The binder covers a largely helical surface of a spore coat protein from Desulfosporosinus, where exposed leucine, valine and methionine side chains lie alongside a positively charged patch of lysine and arginine. The binder is an antibody Fv, numbered here sequentially along each chain.

The target sequence, which may be one domain of the protein: MPVPNQSLTPYELVELHELLSMEVMEMKKLRSSSTTLPEGSQLASYIDDVVKTKEQHIGELKQFISSGVLQ

The starting design: VH: QVQLVQSGAEVKKPGASVKVSCKASGYTFALNKMHWVRQAPGQGLEWMGYIIPGFSVTKYNEKFKGKATMTSDTSASTAYMELSSLRSDDTAVYYCAREPEDGVSPPDYWGQGTTVTVSS VL: DIVMTQSPSTLSASVGDRVTITCKASQSIAIILAWYQQKPGKAPKLLISDANILESGVPSRFSGSGSGTEFTLTISSLQPDDFATYFCQQYYSYPRTFGQGTKLEIK

All structures and binding effects described here are model predictions, and experiments might show something different.

At the start, heavy-chain F55 rests on target L13 and V14, and heavy-chain L31 on target V69. Heavy-chain V104 lies against target V24 and M25, with a backbone hydrogen bond to K28. Light-chain A30, I31, I32 and Y92 cover the target between M25 and S32, while light-chain D50 forms a salt bridge with target K28.

## Round 1: Two histidines

Heavy-chain D102→H and light-chain I31→H together give a poorer predicted binder. In the starting design, D102 in CDR-H3 only grazes target L20, while I31 in CDR-L1 lies against target R31 and S32. The variant cannot be placed reliably on the target, so its contacts offer no explanation and neither histidine can be singled out. The starting design remains the current lead.

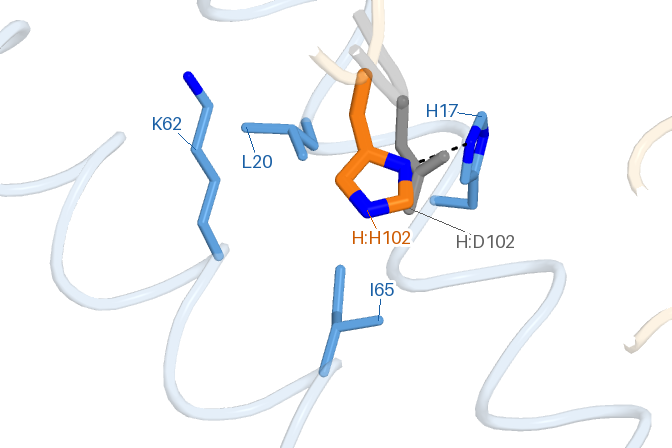
Heavy-chain D102→H, with the old side chain in gray, the new one in orange, and target H17, L20, K62 and I65 in blue. The close-ups each come from a single predicted structure, whose polar contacts are dashed; the text goes by what most predictions agree on, which may be fewer bonds.

## Round 2: Methionine in CDR-H3

With heavy-chain E101→M, the modelled interface improves. The glutamate hardly reaches target K62, whereas methionine settles against target H17, K62 and I65. Heavy-chain L31 also gains a backbone hydrogen bond to target H17. A flexible, nonpolar side chain probably suits this spot because it can fit around a histidine ring, an isoleucine and the hydrocarbon stem of a lysine. M101 is carried forward in the current lead.

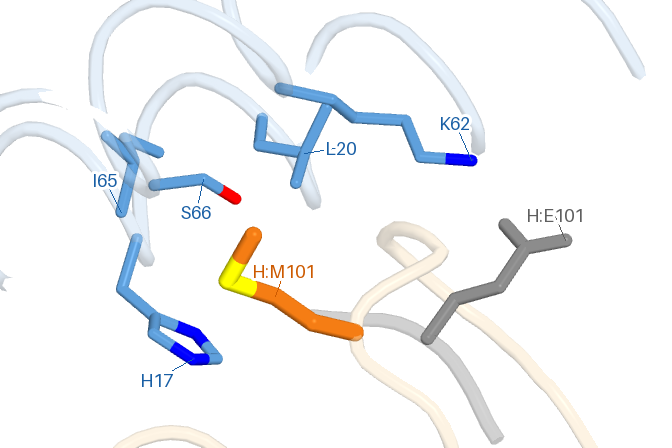
Heavy-chain E101→M with target H17, L20, K62, I65 and S66.

## Round 3: Arginine in CDR-H3

Heavy-chain G103→R is predicted to impair binding severely. The glycine backbone hydrogen-bonds to target S21; arginine loses that bond and merely brushes target V24. Heavy-chain F55 and D102 gain packing against target H17 and K62, respectively, but light-chain I31 loses target K28 and light-chain Y92 loses target M25. Such scattered changes suggest that the Fv shifts to accommodate the long side chain. G103 stays.

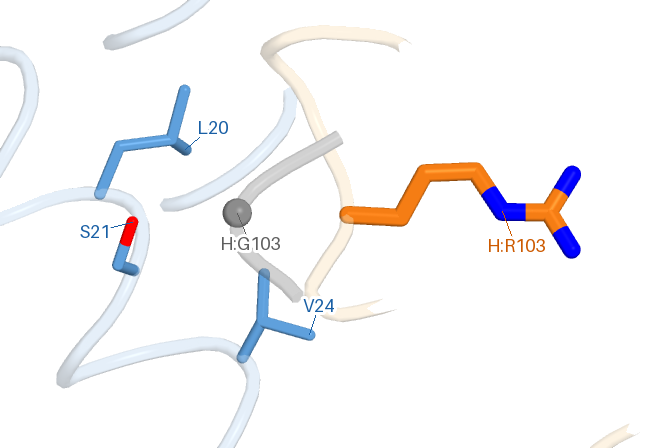
Heavy-chain G103→R beside target L20, S21 and V24.

## Round 4: Proline to serine

Heavy-chain P107→S leaves predicted binding about the same. Neither residue keeps a steady contact with the target from this CDR-H3 position. Proline restricts the backbone more than serine does, but that restraint appears to matter little here. The current lead keeps P107.

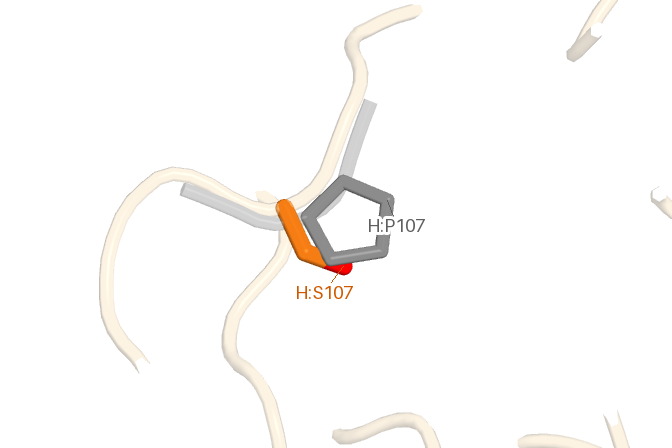
Heavy-chain P107→S, with no target residue close enough to be drawn.

## Round 5: Two tyrosines

The pair heavy-chain F55→Y and light-chain D50→Y comes out far behind in the prediction. In the current lead, F55 in CDR-H2 covers target P10 and L13, and D50 in CDR-L2 pairs with target K28. The variant has no dependable modelled position. Tyrosine adds a hydroxyl near a nonpolar patch at one site and removes a complementary charge at the other, and either could contribute. Neither substitution is kept.

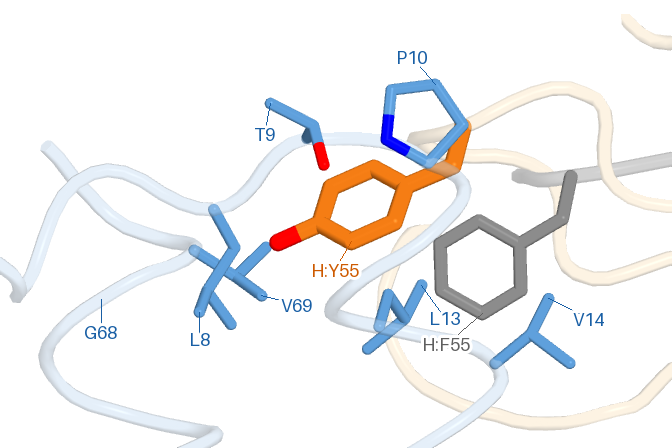
Heavy-chain F55→Y among target residues including P10, L13, V14 and V69.

## Round 6: Adjacent aromatic rings

When heavy-chain M101→Y is combined with heavy-chain D102→F, the modelled interface deteriorates sharply. Y101 touches target K62 and hydrogen-bonds to its backbone and to target S66. F102 lies against target H17, L20 and I65, taking over part of the surface that methionine covered.

However, the current lead's salt bridge from D102 to target K62 disappears, as do the backbone hydrogen bonds from heavy-chain L31 to target H17 and heavy-chain G103 to target S21. The new contacts apparently cannot repay those losses, and the pair is dropped.

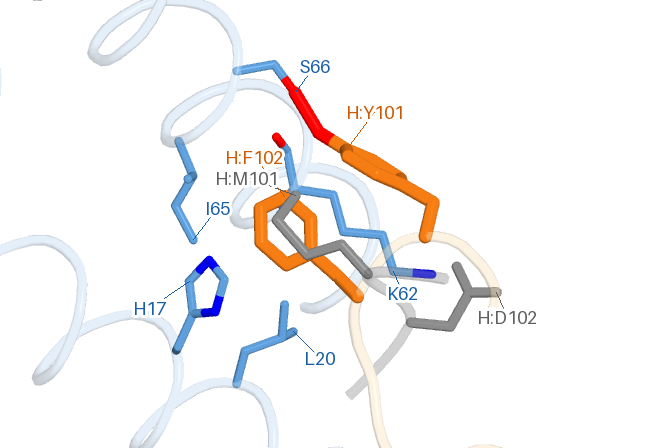
Heavy-chain M101→Y and D102→F with target H17, L20, K62, I65 and S66.

## Round 7: The ring in CDR-L3

Light-chain Y92→F makes no appreciable difference to predicted binding. Both rings rest on target M25 and K29, which suggests that the aromatic surface does the work and the hydroxyl is dispensable. Elsewhere, heavy-chain F55 loses touch with target P10 at no evident cost. The current lead retains Y92.

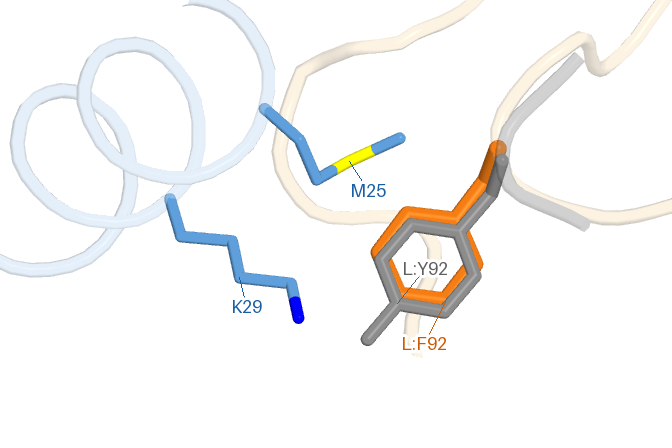
Light-chain Y92→F beside target M25 and K29.

## Round 8: Valine in CDR-H2

Heavy-chain F55→V comes out level with the current lead in the prediction. Valine keeps the contacts with target P10 and L13 and adds V14, while heavy-chain L31 trades target V69 for L13. This nonpolar patch seems not to require a large ring. With no clear gain, the substitution is not carried forward.

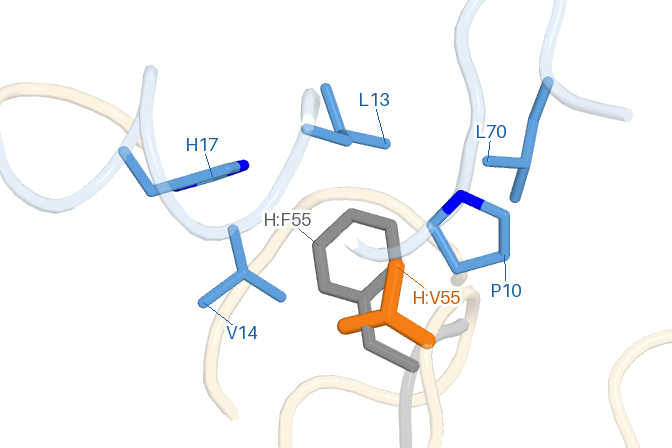
Heavy-chain F55→V with target P10, L13, V14, H17 and L70.

## Round 9: Aspartate to glutamate

Light-chain D50→E yields a poorer predicted binder. Either acid lies against target K28 and forms a salt bridge with it, but with glutamate present, light-chain I31 loses its contact with that lysine. The extra methylene may nudge K28 or the nearby loops out of place. Preserving a charge does not guarantee preserving the fit around it, and D50 stays.

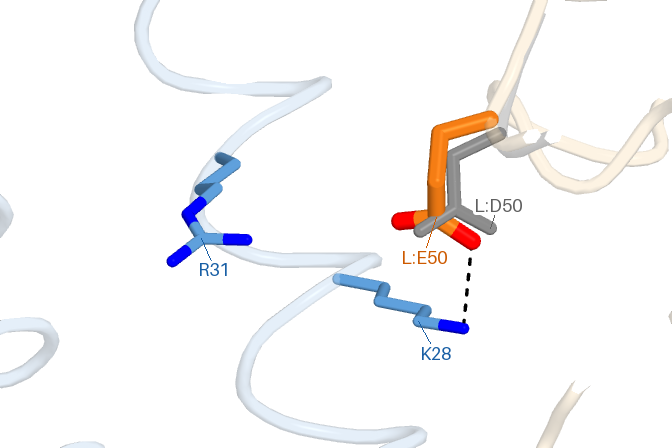
Light-chain D50→E beside target K28 and R31.

## Round 10: Three branched side chains

Heavy-chain L31→I, light-chain D50→T and light-chain Y91→V are together predicted to impair binding greatly. Beforehand, L31 contacts target H17 and V69, D50 pairs with target K28, and Y91 only skims that lysine. No trustworthy arrangement emerges for the variant. Threonine cannot supply the salt bridge, a plausible cost that cannot be separated from the other substitutions. The current lead is unchanged.

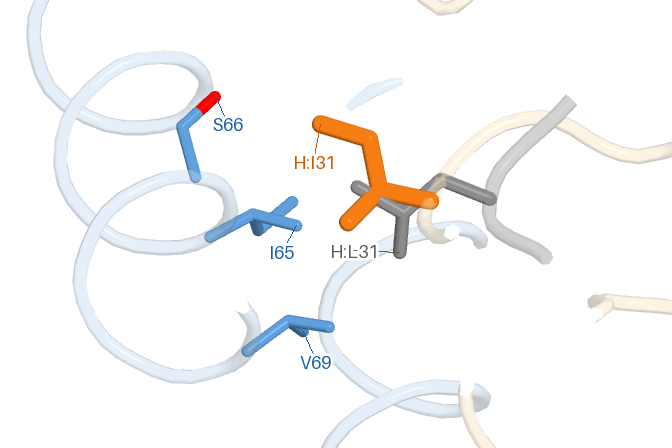
Heavy-chain L31→I near target I65, S66 and V69.

## Round 11: Rings on either side of glycine

With heavy-chain D102→Y and V104→F, the design is a much poorer predicted binder. In the current lead, D102 pairs with target K62, and V104 fits against target S21, V24 and M25. Where the variant sits is uncertain. Lost charge and crowding against the helix are reasonable guesses, although there are no reliable new contacts to check them against. Both substitutions are set aside.

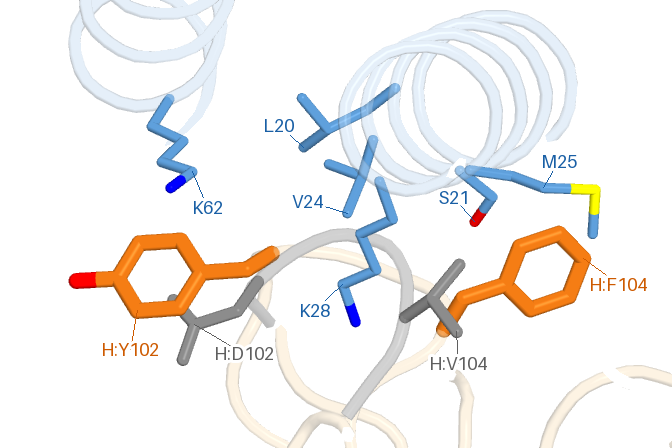
Heavy-chain D102→Y and V104→F with target L20, S21, V24, M25, K28 and K62.

## Round 12: Glycine to serine

After heavy-chain G103→S, the modelled interface deteriorates. Serine hydrogen-bonds to target H17 and touches target L20 and S21, replacing glycine's backbone bond to S21. Meanwhile, heavy-chain L31 loses its bond to target H17, heavy-chain D102 its salt bridge with target K62, and light-chain I31 its contact with target K28. Taken with round 3, this suggests that even a small side chain disturbs how the loop sits. Glycine is retained.

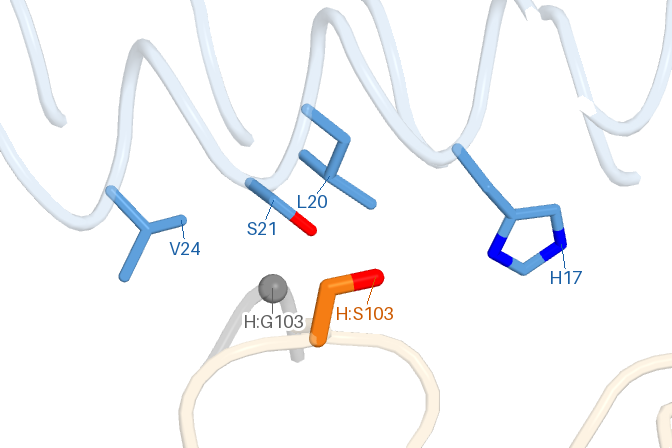
Heavy-chain G103→S beside target H17, L20, S21 and V24.

## Round 13: Two arginines and a serine

A variant carrying heavy-chain G103→R, light-chain D50→S and light-chain Y91→R falls far behind in the prediction. The original residues meet target S21 through G103, and target K28 through D50 and, marginally, Y91. Their replacements cannot be located with confidence. G103→R is already very costly alone, and removing an acid while adding a positive charge near K28 may compound the problem. None is adopted.

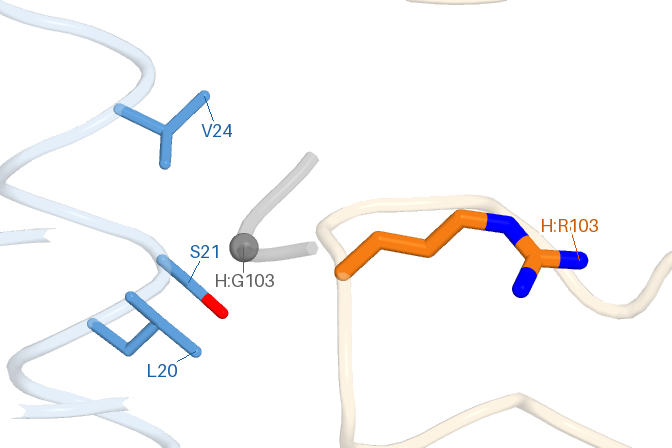
Heavy-chain G103→R with target L20, S21 and V24.

## Round 14: Tyrosine in CDR-L1

Light-chain I31→Y leaves the modelled interface about as good as before. Isoleucine touches target K28 and S32; tyrosine keeps both, reaches target R31 and hydrogen-bonds to the K28 backbone. Light-chain D50, however, loses its packing against K28, which may offset the gains. The current lead keeps I31.

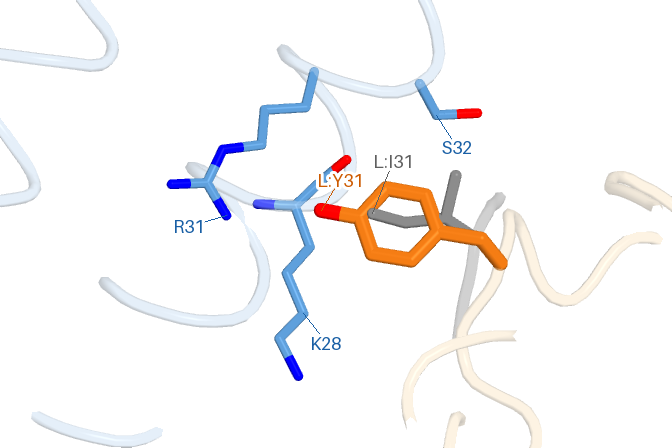
Light-chain I31→Y beside target K28, R31 and S32.

## Round 15: Aspartate, isoleucine and asparagine

Combining heavy-chain L31→D, heavy-chain V104→I and light-chain Y91→N is predicted to impair binding. D31 still touches target V69, but hydrogen-bonds to target S66 in place of the backbone bond to H17. I104 reproduces valine's contacts, and N91 gives up tyrosine's faint contact with target K28. The lost H17 bond may matter, though no substitution is tested alone. All three are left out.

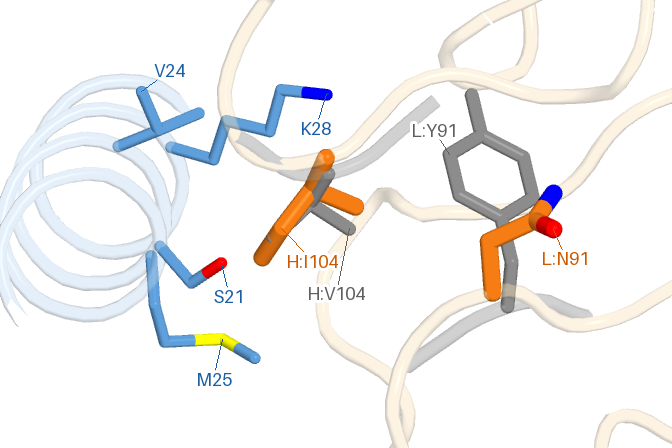
Heavy-chain V104→I and light-chain Y91→N with target S21, V24, M25 and K28.

## Round 16: Proline in, proline out

Heavy-chain F55→P, heavy-chain P107→L and light-chain I32→V together come out ahead in the prediction. P55 holds target P10 and L13 and adds V14, while heavy-chain L31 moves from target V69 to L13. L107, like the proline before it, has no lasting target contact, and V32 keeps isoleucine's contacts with target M25 and K28.

Valine at heavy-chain position 55 produces the same contact changes in round 8 without a gain, so contacts alone do not explain this result. Altered loop shape or stiffness might. All three substitutions enter the current lead.

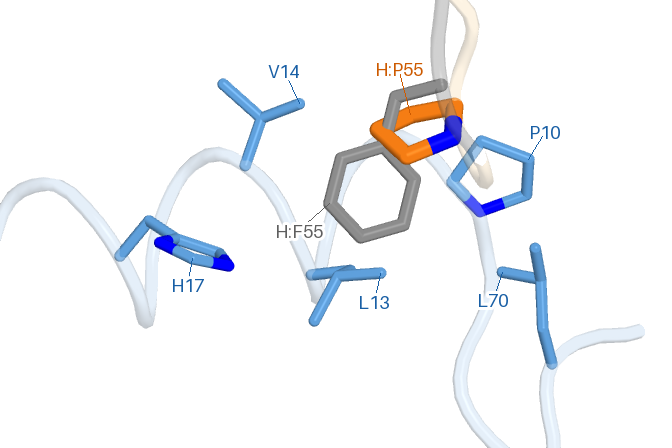
Heavy-chain F55→P with target P10, L13, V14, H17 and L70.

## Round 17: Replacing two isoleucines

Heavy-chain I52→L with light-chain I31→E makes a better predicted binder. L52 rests on target H17 as isoleucine did. E31 stays against target K28 and R31, gives up S32, and forms a salt bridge with R31. Light-chain D50 now pairs with that arginine too, while light-chain V32 loses target M25. Closer charge matching is a likely explanation, although a contribution from L52 cannot be excluded. Both substitutions are kept.

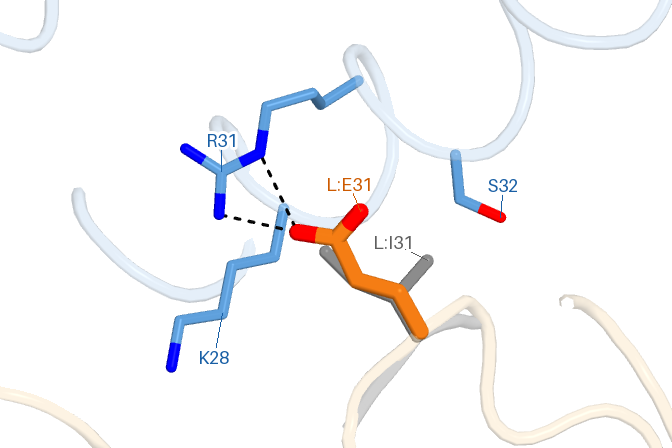
Light-chain I31→E beside target K28, R31 and S32.

## The resulting design

The design from round 17 is the best of the series and a far better predicted binder than the start. It carries heavy-chain I52→L, F55→P, E101→M and P107→L, with light-chain I31→E and I32→V. Its interface is modelled with confidence and includes a hydrogen bond from light-chain framework residue S67 to target S32.

Its sequence: VH: QVQLVQSGAEVKKPGASVKVSCKASGYTFALNKMHWVRQAPGQGLEWMGYILPGPSVTKYNEKFKGKATMTSDTSASTAYMELSSLRSDDTAVYYCAREPMDGVSPLDYWGQGTTVTVSS VL: DIVMTQSPSTLSASVGDRVTITCKASQSIAEVLAWYQQKPGKAPKLLISDANILESGVPSRFSGSGSGTEFTLTISSLQPDDFATYFCQQYYSYPRTFGQGTKLEIK

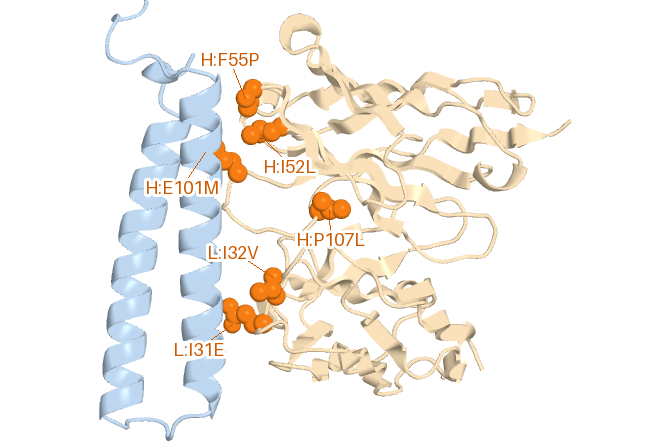
The whole final complex, with the target in pale blue, the binder in pale orange, and side chains that differ from the start as orange spheres.

## What this target wants

At the centre of the interface, the predictions favor a close-fitting CDR-H3. Heavy-chain M101 supplies a flexible nonpolar side chain for target H17, K62 and I65, and it is the only substitution that improves predicted binding when tested alone. Beside it, the favored pattern is an acid at 102 for target K62, glycine at 103 for the backbone bond to target S21, and a compact nonpolar residue at 104 for target V24 and M25.

At target P10, L13 and V14, the predictions favor nonpolar coverage from heavy-chain position 55, which need not be aromatic, with heavy-chain L31 and L52 engaging nearby target H17. At target K28 and R31, they favor acids: aspartate over glutamate at light-chain position 50, and probably glutamate at light-chain position 31. Either tyrosine or phenylalanine at light-chain position 92 serves for target M25 and K29.

The predictions argue against adding a side chain at heavy-chain position 103, and against the combinations that put rings at heavy-chain positions 101, 102 and 104 or remove the light-chain D50 charge. New contacts appear most useful when the existing backbone hydrogen bonds and salt bridges survive alongside them.